Designing a nanobody against a C-type lysozyme inhibitor protein

The target is the C-type lysozyme inhibitor domain-containing protein from Thiolapillus brandeum.

Target sequence: MIRKGLPILALAALMGGCSAMPPARQIHYRCDNDYPLRVELDGQQARIHLHDRTLVLPRRPDMKGERYVSDDRQQLFLRKGDQAVLAVSAGHGILRCTEVP

Starting nanobody, numbered sequentially along its chain: QVQLVETGGGLVQAGGSLRLSCAASGNISGIIEMGWYRQAPGKQRELVAAIYPNGLTDYADSVQGRFTISRDNAKNAVYLQMNSLTPEDTAVYFCNAWQLRGRGSGGIYDYWGQGTQVTVSS

Backbone model:
């Protein structure tokens, strides 16, 4: 006696995202007083590596340009071309930064 | 507090030019950037131009090549030179500034002027 099992098909998994997001970009900056920054950008936020901590700033697409502002508005990172500005209310103040290789 | 005052708006024929001025006063230390936005009736406020502390500028696509932003740090002022105006440039133009304040009531603050009307007739 043979029973046909029907395998059908859980093909629902094929709707997994087919578009590859590019990997996060890593950028190195030299800022005022030779202060170094290492920044990682993923299109959604900036991760800014300072000597003693990492800042995670959401991108603000409702604001002009490429800018990243913390939810409590204590930190701002903006960039254009090879130039950037980091403003931190309790820390370094305003740093003007240039991309380095 | 920072106060921003716009001047230079008015009525101009299409193809004409205007120059807007924005003066900043009050506690102006820590200004990060200044710029111009505009708002036509019934529309959302949109960026026109910005100038950053490192001298870089940014422009809306619709004004690139026709408008020029400049800054006079000694006067704490920014200017918007608007050339080749069209009726689509008709709007209230607002000066905007961003400031890093120190400790206490510290943080990043933005300020807006009251606006100046620009009307471009055909």
């Amino acid at each position: 006696m043979i029973r046909k099992g029907l395998p059908i098909l859980a093909l629902a998994a094929l709707m997994g995202g087919c578009s590859a997001m590019p990997p996060a970009r890593q950028i190195h900056y030299r800022c005022d007083n030779d202060y170094p920054l290492r920044v990682e950008l993923d299109g959604q936020q900036a991760r800014i590596h300072l000597h003693d901590r990492t800042l995670v700033l959401p991108r603000r697409p409702d604001m002009k340009g490429e800018r990243y502002v913390s939810d409590d508005r204590q930190q701002l990172f903006l960039r254009k071309g090879d130039q950037a500005v980091l403003a931190v209310s309790a820390g370094h103040g305003i740093l003007r930064c240039t991309e380095v290789p | 507090q920072v106060q921003l005052v716009e001047t230079g708006g008015g009525l101009v024929q299409a193809g004409g030019s205007l120059r807007l001025s924005c003066a900043a006063s009050g506690n102006i230390s820590g200004i990060i950037e200044m710029g111009w936005y505009r708002q036509a009736p019934g529309k959302q406020r949109e960026l026109v131009a910005a100038i950053y502390p490192n001298g870089l500028t940014d422009y809306a696509d619709s004004v690139q090549g026709r408008f020029t932003i400049s800054r006079d740090n000694a006067k704490n002022a920014v200017y918007l030179q608007m050339n080749s105006l069209t009726p689509e440039d008709t709007a209230v133009y607002f000066c905007n500034a961003w400031q890093l304040r120190g400790r206490g009531s510290g943080g990043i603050y933005d300020y807006w002027g009251q606006g100046t009307q620009v009307t471009v007739s055909s």

All structures and binding effects here are model predictions, and experiments might show something different.

1. We begin in the binder's CDR1 with E33T. On this prediction, the swap would make binding much weaker than in the starting design. E33 forms salt bridges with the target's K64 and R67, whereas the threonine variant cannot be placed reliably on the target. Threonine is short and neutral, so it probably lacks both the reach and the charge that these basic residues call for. We keep E33.

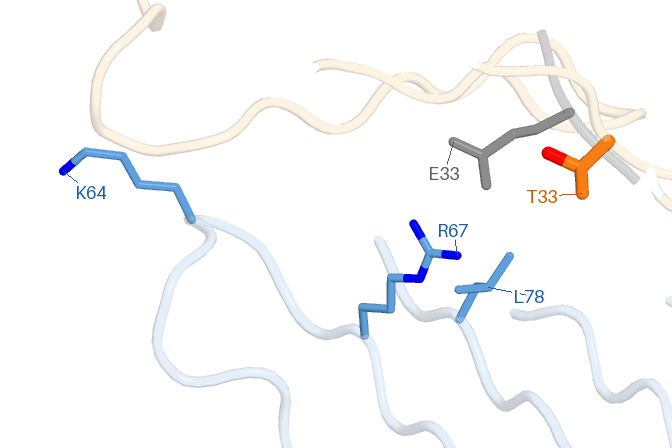
E33T is shown near the target's K64, R67 and L78, with the old side chain gray, the new one orange and target residues blue. Dashes in these pictures mark polar contacts in a single prediction; a bond that most other predictions lack is treated as absent in the text.

2. Next comes Y52R, in CDR2. For this variant, the predicted strength of binding shrinks sharply. The binder's Y52 rests against the target's L78, and with arginine the model finds no convincing arrangement for the complex. A flat aromatic ring plausibly suits that leucine better than a flexible, charged chain does. The starting design remains the best design so far.

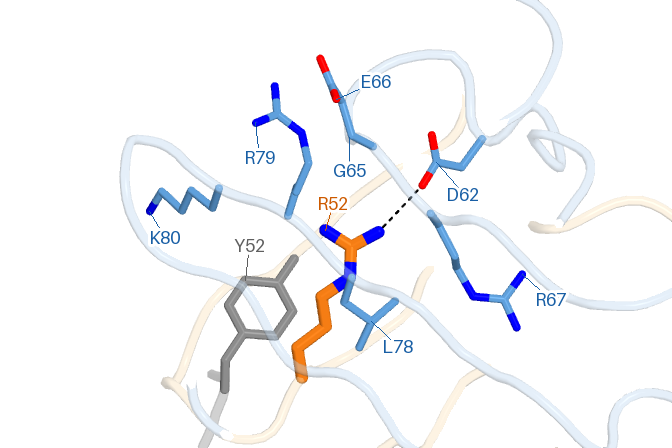
Y52R is shown with target residues including R67, L78 and K80.

3. We move to CDR3 for G107R. Following this swap, the binder is predicted to bind more strongly. The glycine only grazes the target's R73, Q74 and S89, and the arginine only grazes Q74 and S89, but the whole binder shifts. Its L47 moves from the target's K64 to M63, its D58 also meets M63, and its N54 reaches V85. Meanwhile its W98 leaves the target's M63 and its L100 leaves A87. The gain may come from this repositioning, since the arginine itself touches so little. We carry G107R forward.

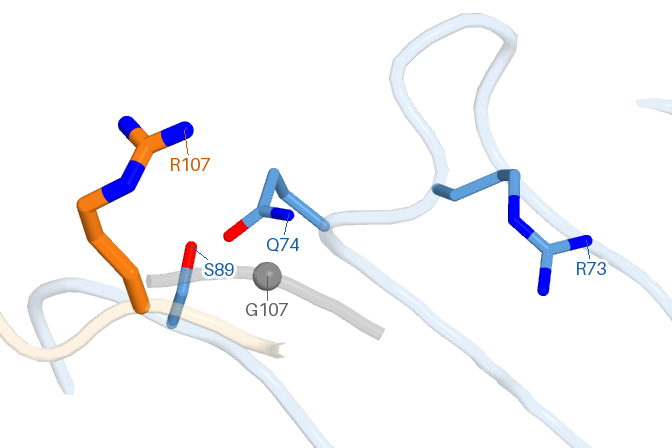
G107R is shown beside the target's R73, Q74 and S89.

4. This round tries Y52M in CDR2. If it is made, the binder is expected to bind worse than the best design so far. In the current pose, Y52 lies against the target's L78 and hydrogen bonds to R67. Methionine keeps L78 and adds V85, but loses the hydrogen bond. The binder's P53 and N54 also let go of V85, although its I108 gains the target's A87. Hydrophobic character alone seems an incomplete substitute for tyrosine's ring and hydroxyl, so Y52 stays.

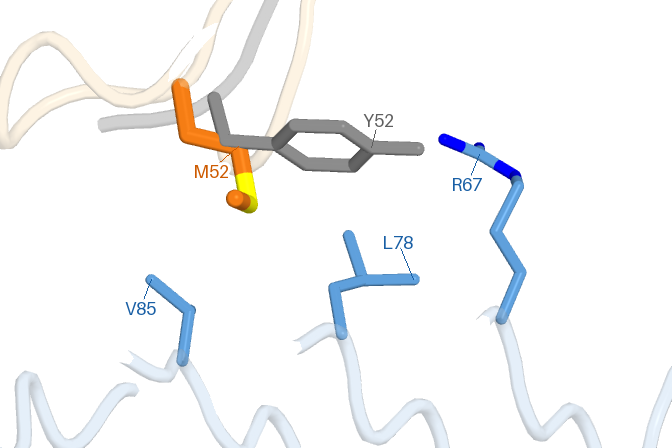
Y52M is shown with the target's R67, L78 and V85.

5. Close by in CDR2 is A50T. All told, this variant is predicted to bind more weakly. The alanine just brushes the target's M63, and the threonine makes no consistent contact. So small a change in contacts explains little, though a branched, polar side chain may fit this spot less comfortably. We keep A50.

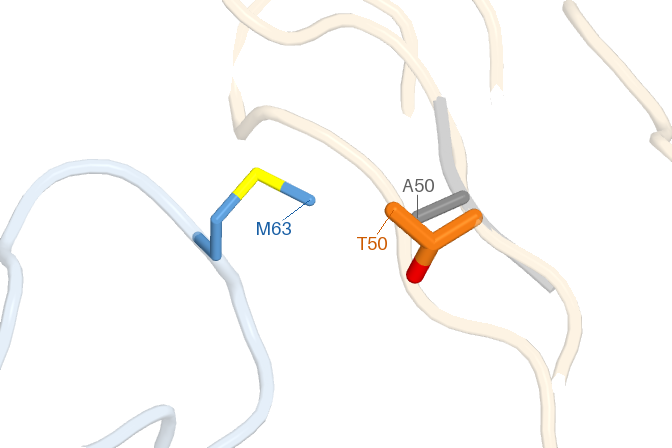
A50T is shown near the target's M63.

6. Back in CDR1, we try G30F. On this prediction, it would make binding far weaker. The glycine hardly reaches the target's I94, while phenylalanine sits against it, which on contacts alone looks like an improvement. One possible explanation is that the loop needs glycine's flexibility or small size more than it needs another hydrophobic contact. G30 stays.

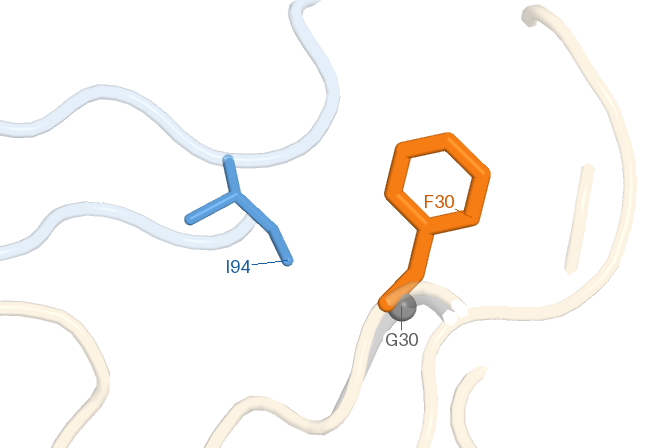
G30F is shown beside the target's I94.

7. Also in CDR1 is I32V. For this variant, the computed strength of binding grows. Both isoleucine and valine nestle against the target's A87 and I94, so the contacts do not account for the difference. Valine has the same branched, nonpolar character with one carbon fewer, and may simply fit more easily. I32V joins G107R in the best design so far.

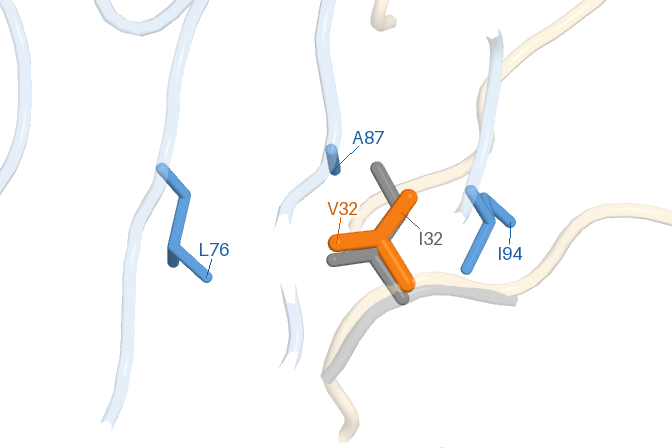
I32V is shown with the target's L76, A87 and I94.

8. We return to CDR3 with R107E. Following this swap, the binder is predicted to bind much more weakly. The arginine lightly touches the target's Q74 and S89, and the glutamate variant has no dependable pose. Arginine now ranks above both glycine and glutamate, which hints that positive charge or a long side chain helps here, although no salt bridge is there to explain it. We keep R107.

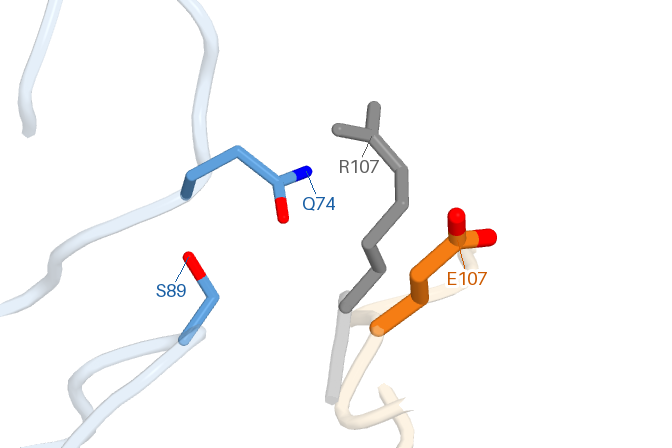
R107E is shown near the target's Q74 and S89, with the variant laid onto the earlier design's pose.

9. Now Y52R comes up again, this time in a binder carrying V32 and R107. If it is made, the model expects the binder to bind far worse. The tyrosine hydrogen bonds to the target's R67 and leans on L76 and L78, whereas arginine lies against A84 and V85 in a shifted pose. New contacts appear elsewhere, but the binder's V32 loses the target's A87, and its P53 and N54 lose V85. With round 2 and round 4, this suggests that the site prefers an aromatic ring, and that a positive charge near the target's R67 is especially unwelcome. Y52 stays.

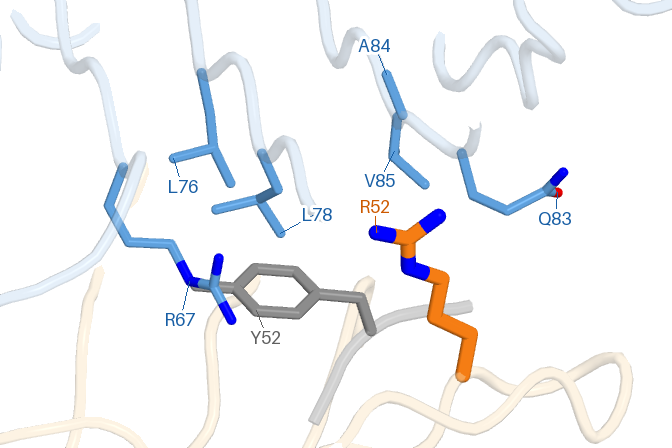
Y52R is shown with target residues including R67, L76, L78, A84 and V85.

10. Toward the end of CDR3, we try D110Y. All told, the variant is predicted to bind much more weakly. D110 forms a salt bridge with the target's R73. Tyrosine still lies against that arginine but has no negative charge to offer it. The charge pairing appears to matter more than simple contact, and we keep D110.

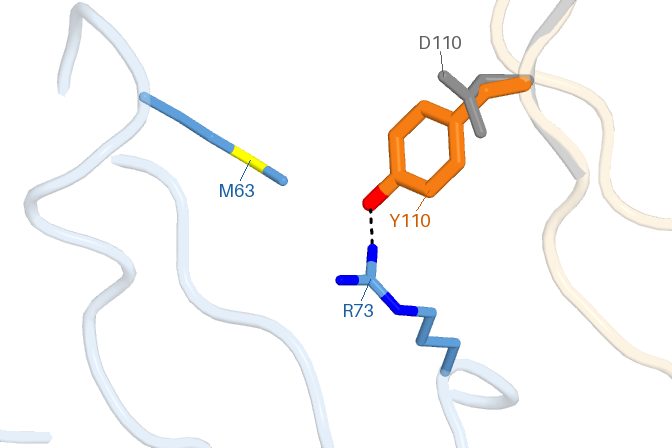
D110Y is shown near the target's M63 and R73, with the old binder laid onto the new pose.

11. At the other end of CDR3 is W98D. On this prediction, it would make binding far weaker. The tryptophan covers the target's V69, R73 and L76. Aspartate trades those contacts for salt bridges with R67 and R73, and the binder's Y52 loses its hydrogen bond to R67. Those arginines already have acidic partners in the starting design, so extra charge probably cannot repay the loss of a broad nonpolar surface. W98 stays.

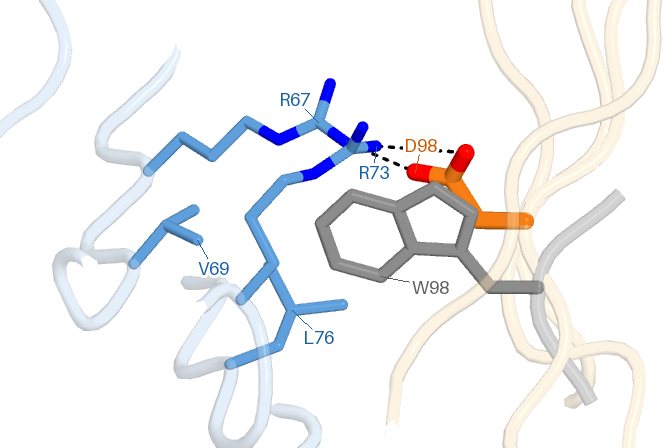
W98D is shown with the target's R67, V69, R73 and L76.

12. The next swap is N54E, in CDR2. For this variant, the predicted strength of binding shrinks. The asparagine touches the target's V85 and R96. Glutamate forms a salt bridge with R96, which the binder's P53 now also touches, but it gives up V85. Perhaps the shorter, neutral side chain fits better here. Again a new salt bridge is no guarantee of a gain, and we keep N54.

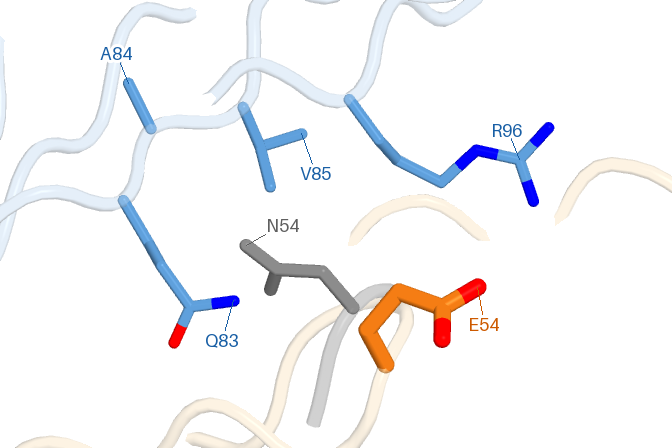
N54E is shown with the target's Q83, A84, V85 and R96.

13. Further along CDR2 comes Y59K. Following this swap, the binder is expected to bind more weakly. Tyrosine and lysine make the same hydrogen bond from their backbone to that of the target's K64, though the binder's Y52 loses its bond to R67. The direct contact therefore gives no explanation. Lysine may be unwelcome near a basic part of the target, or the ring may help support the binder's own structure. Y59 stays.

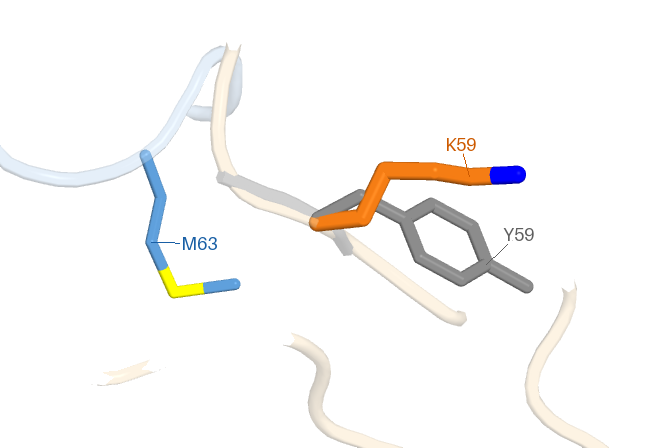
Y59K is shown near the target's M63.

14. In CDR3 we now try G106R. If it is made, the binder is predicted to bind better. Arginine preserves the glycine's main-chain hydrogen bond with the target's A90 and adds a side-chain bond to the backbone of G91. The binder's G104 loses its own bond to G91, while its N54 gains one to the backbone of the target's A84. Arginine's long reach and hydrogen bond donors plausibly suit the exposed backbone of the target loop around G91. We carry G106R forward alongside V32 and R107.

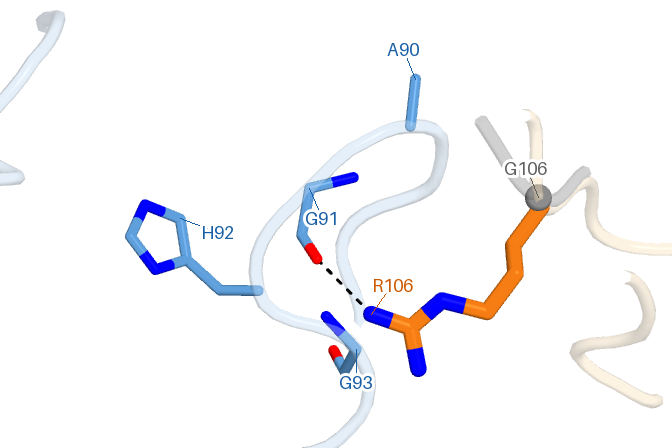
G106R is shown beside the target's A90, G91, H92 and G93.

15. We go back to CDR2 for L56F. All told, this variant is predicted to bind far more weakly. The leucine fits against the target's L78, K80 and Q83. Phenylalanine spreads over R79, K80, Q83, A84 and V85, but leaves L78. The binder's Y52 also loses the target's R67 and L76, and its N54 loses the bond to A84, though its I108 gains L76. The larger ring seems to unsettle its neighbors, so we keep L56.

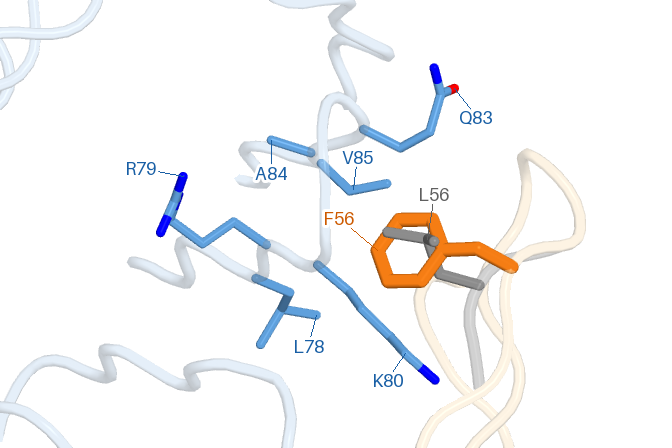
L56F is shown with the target's L78, R79, K80, Q83, A84 and V85.

16. Also in CDR2 is D58A. On this prediction, it would leave binding about the same. The aspartate, which paired with the target's K80 at the start, now touches M63 and G65 and hydrogen bonds to the G65 backbone. Alanine keeps only M63. The binder's D61 also loses its salt bridge with the target's K64, and its Y52 loses the bond to R67. These polar contacts seem dispensable here, which cautions against blaming earlier losses on the Y52 bond alone. With no clear gain, D58 stays.

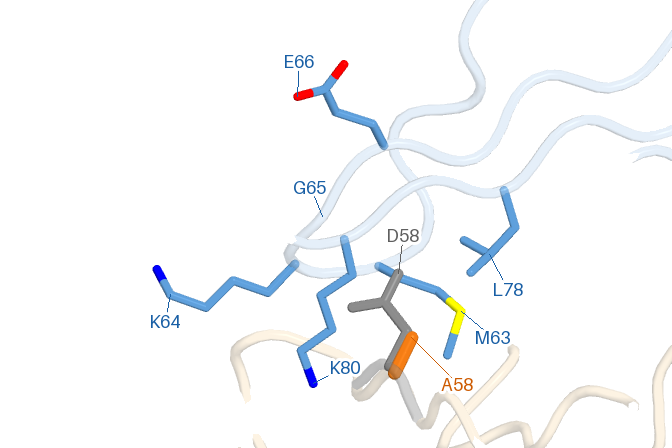
D58A is shown with target residues including M63, K64, G65 and K80.

17. In CDR1, we try M34I. For this variant, the predicted strength of binding persists, essentially unchanged. Neither methionine nor isoleucine makes a lasting contact with the target, and exchanging one nonpolar residue for another seems to be tolerated here. We keep M34.

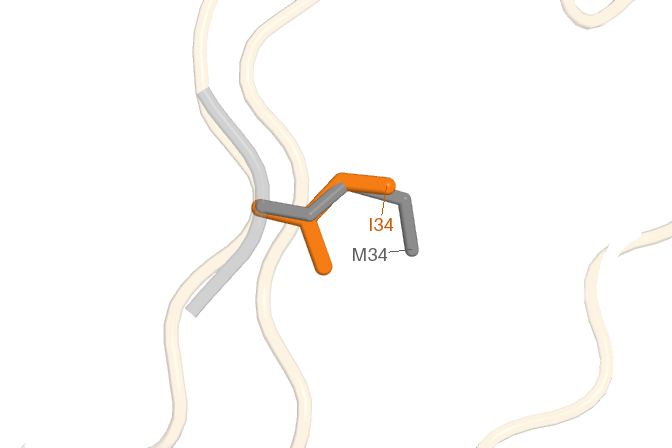
M34I is shown, with no target residue close enough to be drawn.

The best design overall is the one from round 14, carrying I32V, G106R and G107R. It is predicted to bind far better than the starting nanobody, and the model is confident about its interface.

Final sequence: QVQLVETGGGLVQAGGSLRLSCAASGNISGIVEMGWYRQAPGKQRELVAAIYPNGLTDYADSVQGRFTISRDNAKNAVYLQMNSLTPEDTAVYFCNAWQLRGRGSRRIYDYWGQGTQVTVSS

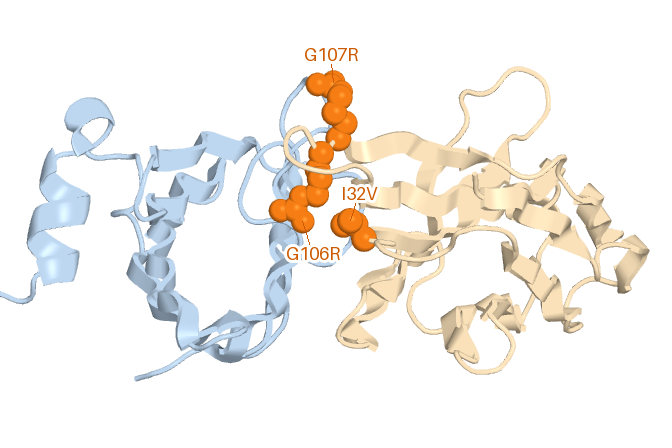
The final complex is shown with the target pale blue, the binder pale orange and the side chains that differ from the start as orange spheres.

So what does this target want from a binder? The predictions favor nonpolar side chains of the right size against its strands. The binder's W98 covers the target's V69, R73 and L76, and its Y52 covers L76 and L78 while reaching R67. Leucine is preferred to phenylalanine at binder position 56, beside the target's L78, and valine to isoleucine at position 32, against A87 and I94.

Around that core, the predictions favor acidic residues at binder positions 33 and 110, paired with the target's R67 and R73. They also favor arginine at binder positions 106 and 107, the first bonding to the target's backbone at A90 and G91, and the second lying against Q74. Binder positions 34 and 58 tolerate the swaps tried.

What the predictions discourage is extra bulk at binder positions 30, 50 and 56, replacing the aromatic rings at 52, 59 and 98, and removing the acids at 33 and 110. They also discourage adding acids at 54, 98 or 107, however inviting the target's arginines look. A new contact or salt bridge appears worthwhile only when the surrounding fit survives.